The starting design was an 82-residue minibinder that lay against a mostly helical face of its target, a plasmid stabilization protein from Bacteroidota, using its first two helices and the loop between them. Every structure and outcome described here came from computation rather than experiment.

Target sequence: MKEYRIFWSPLAEETYLKTLSRILERWTVKEAEDFDAKVESLIEKLKTHKRLCPPSDKQKNLRRCVIAPQTSLVYQINDNIIELIAFFDNRSEHQF

Starting design: DAAGLRELLVRLLKRFPGRLSGYIDLVERIIRAAATSADEWQRLAEELIAEVRRTSKNPATRRFIEEFAKLVDHLKALRAAQ

A model of the two together, with the target as the first chain:
Amino acid sequence: MKEYRIFWSPLAEETYLKTLSRILERWTVKEAEDFDAKVESLIEKLKTHKRLCPPSDKQKNLRRCVIAPQTSLVYQINDNIIELIAFFDNRSEHQF
Amino acid sequence: DAAGLRELLVRLLKRFPGRLSGYIDLVERIIRAAATSADEWQRLAEELIAEVRRTSKNPATRRFIEEFAKLVDHLKALRAAQ
Repeated sequence: MKEYRIFWSPLAEETYLKTLSRILERWTVKEAEDFDAKVESLIEKLKTHKRLCPPSDKQKNLRRCVIAPQTSLVYQINDNIIELIAFFDNRSEHQF
Repeated sequence: DAAGLRELLVRLLKRFPGRLSGYIDLVERIIRAAATSADEWQRLAEELIAEVRRTSKNPATRRFIEEFAKLVDHLKALRAAQ
């Protein structure tokens, strides 16, 4: 069974932290903790299920996971690495 | 909810060791978003600094927290000059 290494791109780190900031501004610490737990669970699944989430409509080499009704993660697969590209608000303008 | 915020930030520092040094402004914004006043912001920031100083052995995380502490000291000095 192949396991994939997870790599956080700089953009993924930046957009993740910005997403947590927005949650804290609009909601509570509890909601931010719940979001972080969902992301952690998703990443653990990706380590063994590289095609867990479907391809993105906008960029076919990327895959898009809906984490919450308002938020998605995009990632790509390069050999043994799953590269997290960005977190984004589903309603905002984005290239993914 | 100071304790929950501190735990979240400590977990993020463990997940991204050293990378948060380039994101000092984002960490400050996260604390500001949770705080209801400048006094609460200061308390939350100082509690994070103390927790990381006490518990972290990772050199990059320690460099981050010392740079963050300098930012907090600067902001406190600006408040005192009002």

On the binder's first helix, Arg11 and Arg15 met an acidic patch formed by target Asp36 and Glu40, while Leu12 rested on target Tyr16 and Leu20. In the binder's loop, Phe16, Arg19 and Tyr23 gathered around target Glu13. The second helix ran along target Leu17, Lys18, Ser21 and Leu24.

The first mutant of the binder changed Arg15 to Tyr and Ala33 to Tyr. Arg15 had lain against target Trp8, hydrogen-bonded to target Tyr16 and formed salt bridges with the acidic patch; Ala33 had touched target Leu24. The pair was computed to be unfavorable, and no reliable binding arrangement emerged. Lost charge at position 15 or added bulk at 33 could have been responsible.

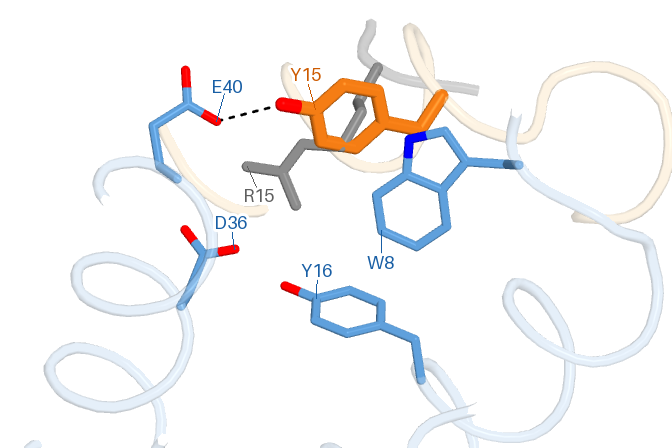
Binder Arg15 to Tyr beside target Trp8, Tyr16, Asp36 and Glu40, with the old side chain gray, the new one orange and target residues blue. In every panel, a dashed line is a polar contact in that particular model; the text counts only contacts that most of the models share.

Next came Arg11 to Leu and Arg19 to Asp, at residues that had formed salt bridges with target Asp36 and Glu13, respectively. This mutant was computed to be unfavorable and could not be placed with confidence. Leucine cannot pair with a carboxylate, and aspartate may have repelled target Glu13.

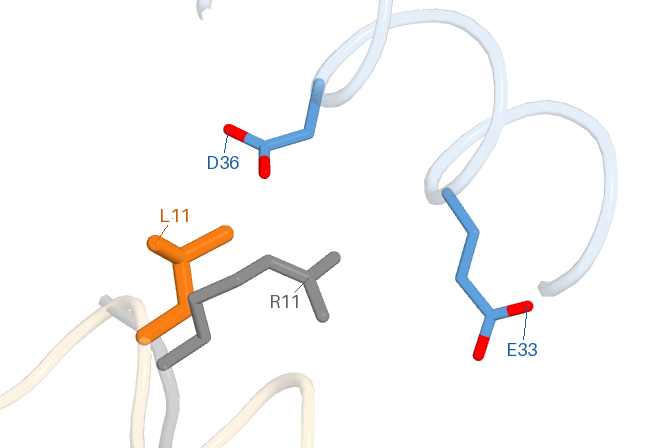
Binder Arg11 to Leu, with target Glu33 and Asp36.

Arg19 to Glu was combined with Leu26 to Ile, altering the loop's contact with target Glu13 and the second helix's contact with target Leu17 and Lys18. The combination was computed to be unfavorable, leaving the binder's position uncertain. Charge repulsion was a plausible cause, though isoleucine's branching near the backbone could also have disturbed packing.

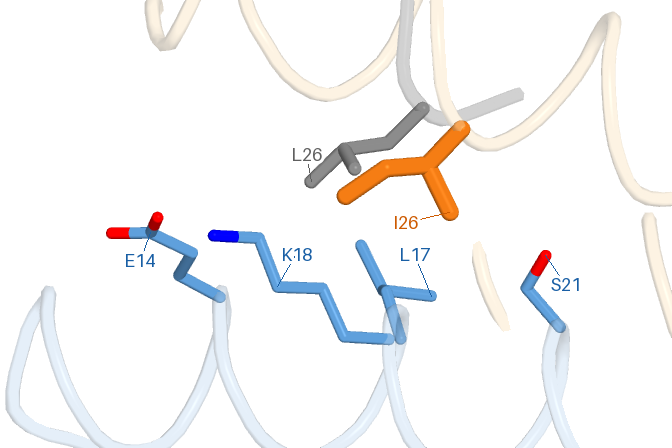
Binder Leu26 to Ile, with target Glu14, Leu17, Lys18 and Ser21.

Another mutant carried Leu5 to Lys and Phe16 to Ile. Leu5, on the first helix, had grazed target Leu24 and Val29, whereas Phe16 had nestled against target Trp8, Glu13 and Tyr16. Computed to be unfavorable, the mutant had no dependable placement. Isoleucine perhaps fitted the aromatic neighbors less well than a flat ring, and lysine would have brought charge toward a nonpolar surface.

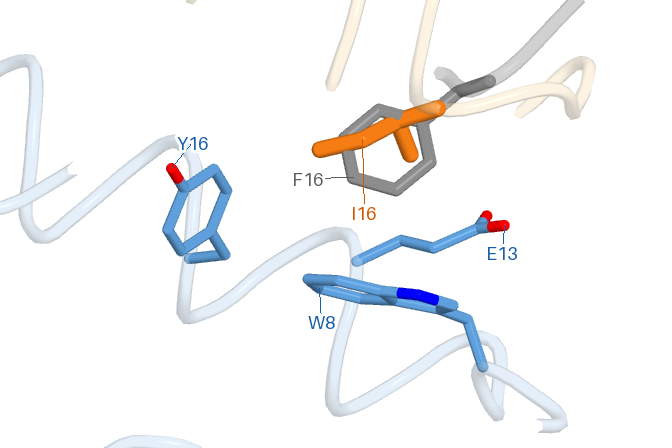
Binder Phe16 to Ile, with target Trp8, Glu13 and Tyr16.

Gly4 to Ala was tried with Leu26 to Phe. Gly4, early in the first helix, had brushed target Val29 and Glu33, and Leu26 had leaned on target Leu17 and Lys18. The effect was computed to be roughly neutral, so the starting design remained the running best. Ala4 kept the same light contacts, Phe26 met target Leu17 and Ser21, and binder Arg11 gained a salt bridge to target Glu33. The exchange of contacts apparently brought no net advantage.

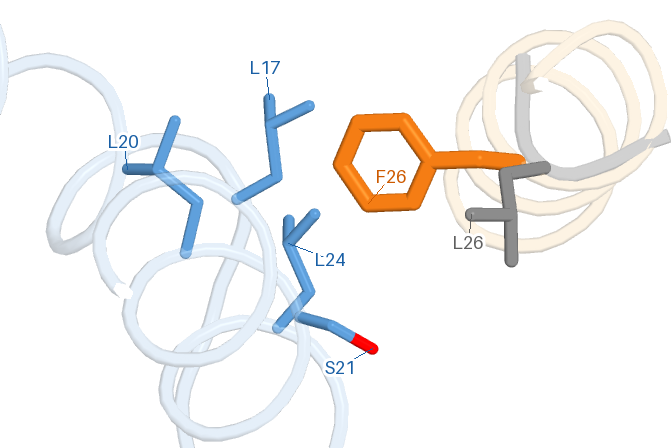
Binder Leu26 to Phe, with target Leu17, Leu20, Ser21 and Leu24 and the old binder overlaid on the new pose.

Arg11 to Asn replaced a partner of target Asp36, while binder Leu20 to Asn changed a loop residue with no lasting target contact. Together they were computed to be unfavorable, and the complex became uncertain. Asparagine, short and neutral, could not supply the salt bridge, and it may also have unsettled the loop.

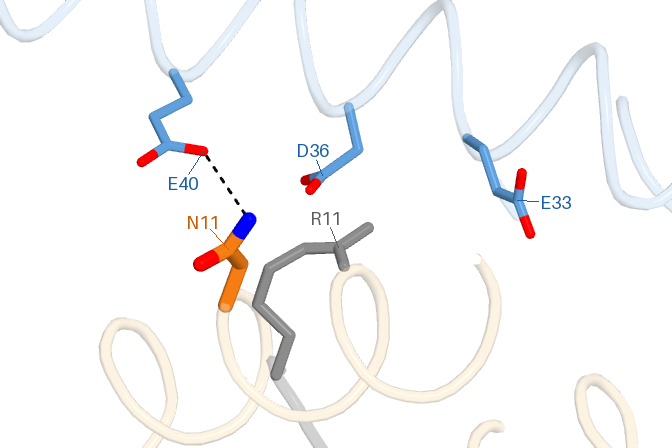
Binder Arg11 to Asn, with target Glu33, Asp36 and Glu40.

Leu26 to Phe returned alongside Arg15 to Ala. The leucine had adjoined target Leu17 and Lys18, and the arginine had linked target Trp8 and Tyr16 with the acidic patch. This pairing was computed to be unfavorable, with no well-defined fit. Since Phe26 had been tolerated alongside Ala4, losing Arg15 was the likelier cause.

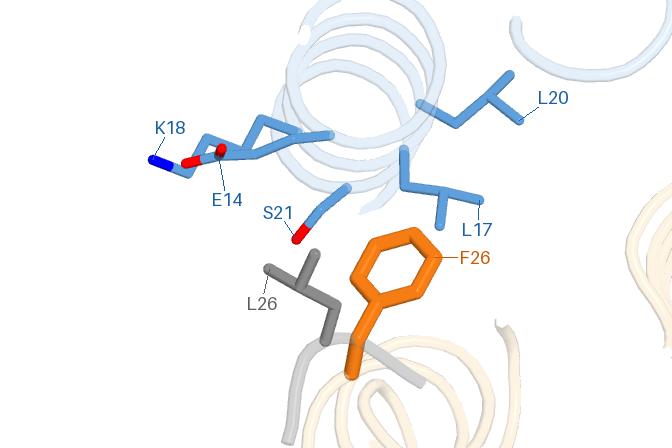
Binder Leu26 to Phe, with target Glu14, Leu17, Lys18, Leu20 and Ser21.

Arg15 to Leu altered the same aromatic and acidic contacts, this time with Arg29 to Leu, at a second-helix residue that had skimmed target Ser21. The mutant was computed to be unfavorable and found no convincing position. Leucine might mimic arginine's hydrocarbon stem, but it offers nothing in place of the charged, hydrogen-bonding tip. The share due to position 29 was unresolved.

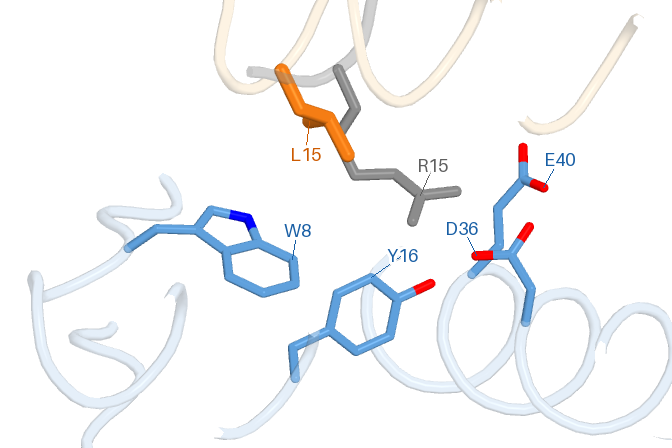
Binder Arg15 to Leu, with target Trp8, Tyr16, Asp36 and Glu40.

Within the loop, Phe16 to Ile was paired with Arg19 to Met. Both original residues had touched target Glu13, and Phe16 had also reached target Trp8 and Tyr16. The change was computed to be unfavorable, without a trustworthy model of the complex. Nonpolar bulk apparently could not stand in for the ring and the charge together.

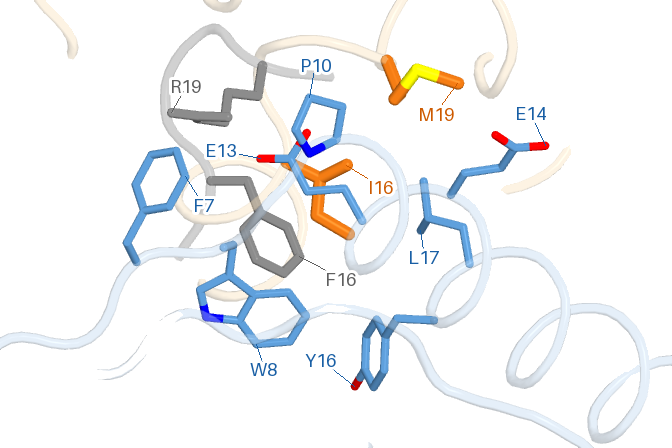
Binder Phe16 to Ile and Arg19 to Met, with target residues including Trp8, Pro10, Glu13 and Tyr16.

Those same neighbors of target Glu13 were then mutated differently, Phe16 to Met and Arg19 to Phe. This version was computed to be unfavorable, and its placement was doubtful. A ring at position 19 seemingly did not make up for removing the one at 16 along with the salt bridge.

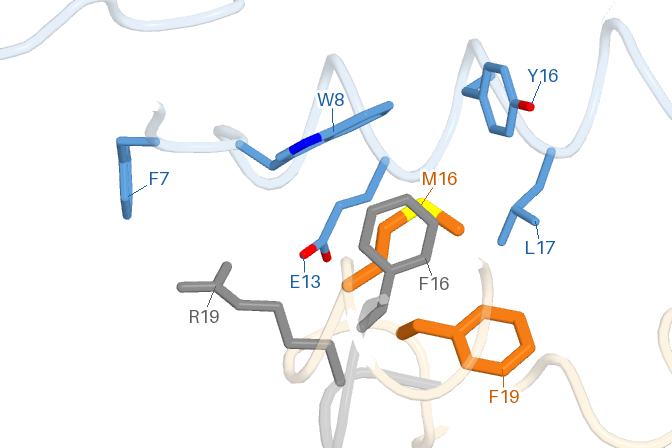
Binder Phe16 to Met and Arg19 to Phe, with target Phe7, Trp8, Glu13, Tyr16 and Leu17.

Arg15 to Ala and Arg29 to His revisited the contacts around the acidic patch and the glancing touch on target Ser21. The pair was computed to be unfavorable and yielded no reliable arrangement. Arg15 had never been mutated alone, but the same result with different companions pointed to it as an anchor.

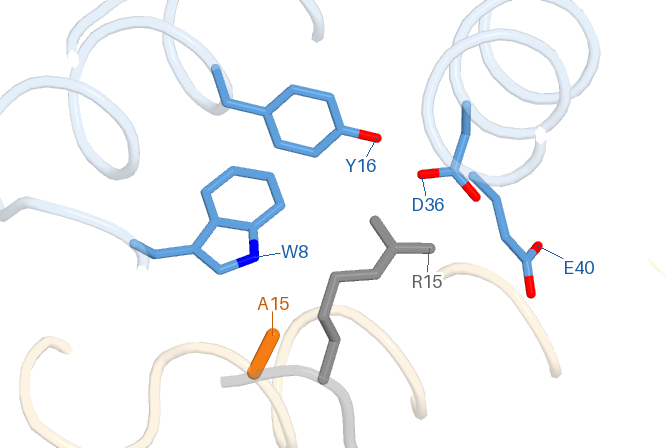
Binder Arg15 to Ala, with target Trp8, Tyr16, Asp36 and Glu40.

Asp1 to Asn, at the chain end near target Val29, accompanied Arg19 to Lys, at the salt bridge with target Glu13. These mutations were computed to make little difference and were not kept. Asn1 grazed target Glu33, and Lys19 still lay against target Glu13, though without the bridge. A long, positive side chain therefore seemed adequate even without close ion pairing.

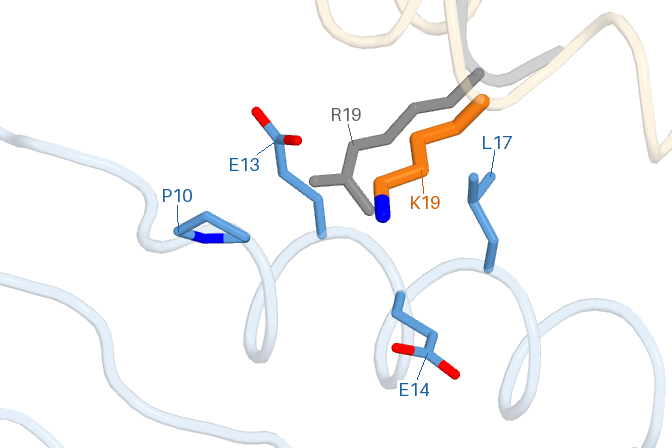
Binder Arg19 to Lys, with target Pro10, Glu13, Glu14 and Leu17 and the old binder overlaid on the new pose.

Gly4 to Ala, at the light contact with target Val29 and Glu33, was next joined by Trp41 to Phe, at a third-helix residue with no persistent target contact. The mutant was computed to be favorable and became the running best. Neither position changed its target contacts, although binder Tyr23 gained a hydrogen bond to target Glu13. Alanine may have steadied the helix, or phenylalanine adjusted internal packing; neither mutation was isolated.

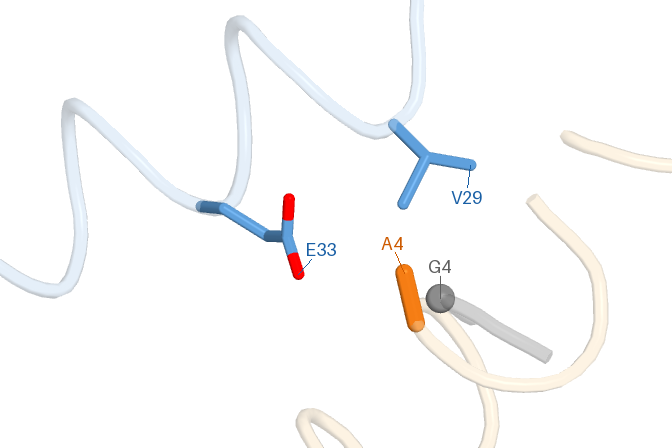
Binder Gly4 to Ala, with target Val29 and Glu33.

On this background, Glu67 to Gln and Phe68 to Tyr changed fourth-helix residues that had not consistently touched the target. They were computed to be strongly unfavorable, and the binder lost its defined placement. Target contacts did not explain this, though a hydroxyl added to the binder's interior might have disturbed the fold.

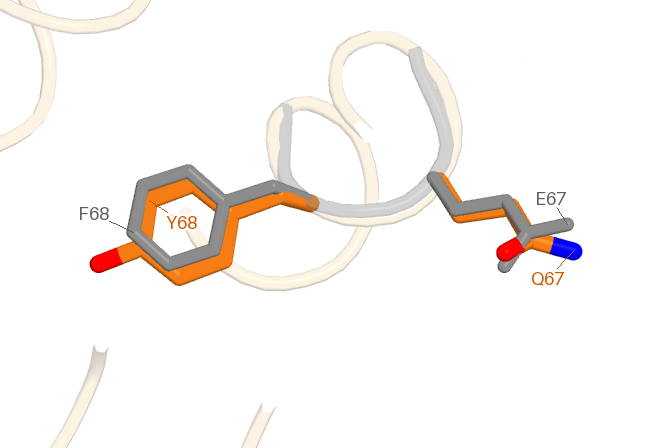
Binder Glu67 to Gln and Phe68 to Tyr, overlaid on the earlier pose, with no target residue near enough to draw.

Arg11 to Tyr was then combined with Tyr23 to Thr. Arg11 had paired with target Asp36, while Tyr23 had hydrogen-bonded to target Glu13 and rested on target Leu17. Computed to be markedly unfavorable, this mutant could not be reliably positioned. Lost charge at position 11 and threonine's shorter reach were both possible causes.

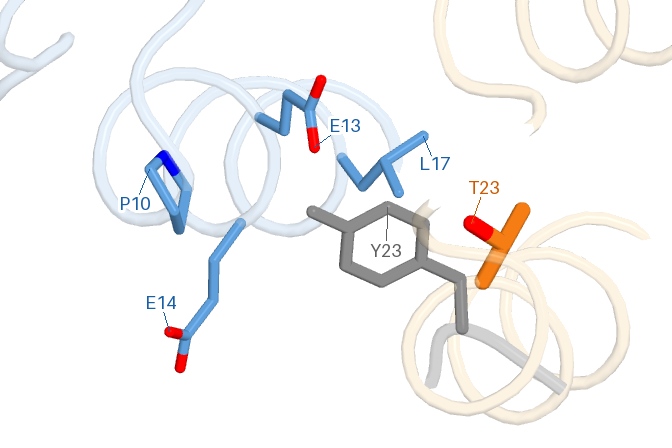
Binder Tyr23 to Thr, overlaid on the earlier pose, with target Pro10, Glu13, Glu14 and Leu17.

Ile24 to Ser, in the second helix, was tried with Glu67 to Gln. Neither original residue had held a steady target contact. The pair was computed to be strongly favorable and was carried forward as the running best. The binder shifted, bringing Gln67 against target Leu17 and Lys18, while Ser24 stayed off the interface. Binder Leu5, Leu12 and Ala60 gained contacts with target Leu24, Leu17 and Pro10, respectively. Binder Phe16 drew away from target Tyr16, and binder Tyr23 from target Glu13.

The smaller serine may have let the helices resettle, and removing a negative charge may have eased the fourth helix's approach to an acid-rich surface. Gln67 had also appeared in the strongly unfavorable pairing with Tyr68, so it did not guarantee a gain.

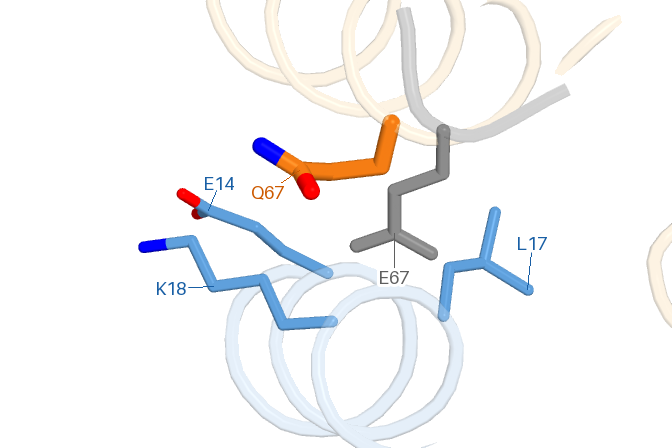
Binder Glu67 to Gln, with target Glu14, Leu17 and Lys18 and the old binder overlaid on the new pose.

Arg15 to Ala and Arg19 to Ser followed. In the shifted complex, Arg15 still engaged target Trp8, Tyr16, Asp36 and Glu40, and Arg19 touched target Pro10 while bridging to target Glu13. The mutant was computed to be unfavorable by a wide margin. It sat differently, and neither small side chain maintained a target contact, suggesting that the arginines had helped set the binder's orientation.

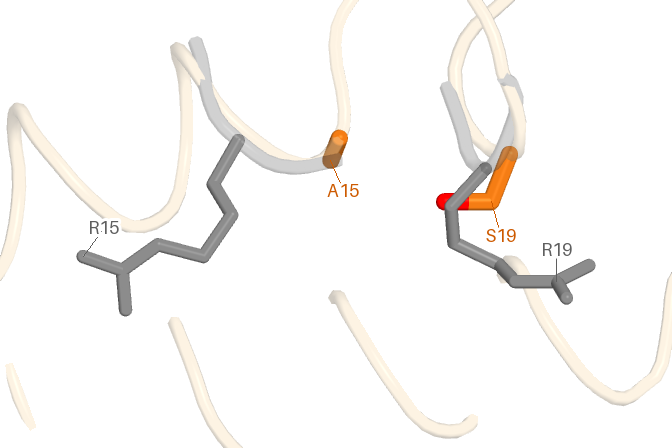
Binder Arg15 to Ala and Arg19 to Ser, with the old binder overlaid on the new pose and no target residue near enough to draw.

Arg19 to Glu, beside target Pro10 and Glu13, was paired with Leu78 to Ala, at a fourth-helix residue that had just reached target Val29. This was computed to be unfavorable. Glu19 remained against target Glu13, putting like charges close together, and Ala78 made no lasting contact. Binder Phe16 picked up target Tyr16 and Leu17, but binder Leu5 and Leu12 lost target Leu24 and Leu17, respectively. Repulsion and looser packing along the first helix could both have contributed.

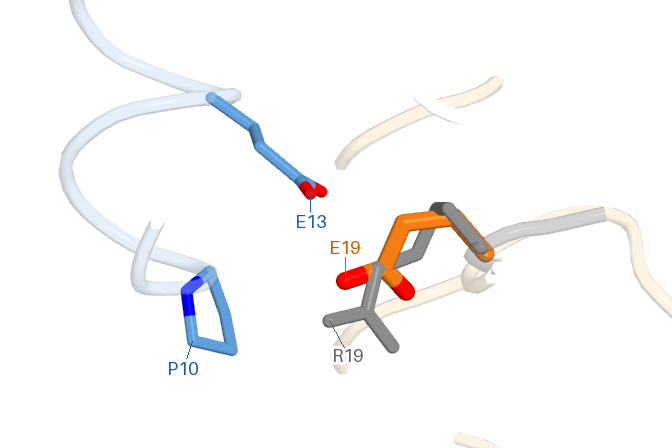
Binder Arg19 to Glu, with target Pro10 and Glu13.

The best design overall carried Gly4 to Ala, Ile24 to Ser, Trp41 to Phe and Glu67 to Gln. It was computed to be far more favorable than the start, with a confidently predicted interface in which the fourth helix had taken over from the second.

Final design: DAAALRELLVRLLKRFPGRLSGYSDLVERIIRAAATSADEFQRLAEELIAEVRRTSKNPATRRFIEQFAKLVDHLKALRAAQ

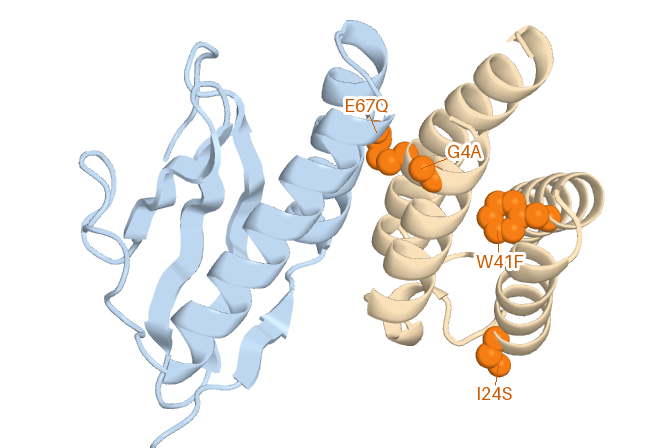
The final complex, with the target pale blue, the binder pale orange and side chains that differ from the start as orange spheres.

The predictions favored a binder that covered the target's nonpolar Leu17, Leu20 and Leu24 and met the surrounding acids with positive charge. Binder Arg15 had the strongest support, its long stem and charged tip suiting target Trp8, Tyr16, Asp36 and Glu40. Also favored were arginine at binder position 11 for target Asp36, an aromatic ring at 16 for target Trp8, and arginine at 19 for target Glu13, with lysine tolerated there in the starting design.

In the best model, binder Leu5, Leu12, Phe64 and Leu71 supplied the nonpolar cover, flanked by Ala60, neutral Gln67 and His74, while binder Arg63 paired with target Glu14. Most of these were never varied, and all mutations came in pairs, so individual preferences remained inferences. The predictions argued against stripping the charge from binder positions 11 and 15, replacing the ring at 16 with an aliphatic chain, or setting an acid opposite target Glu13.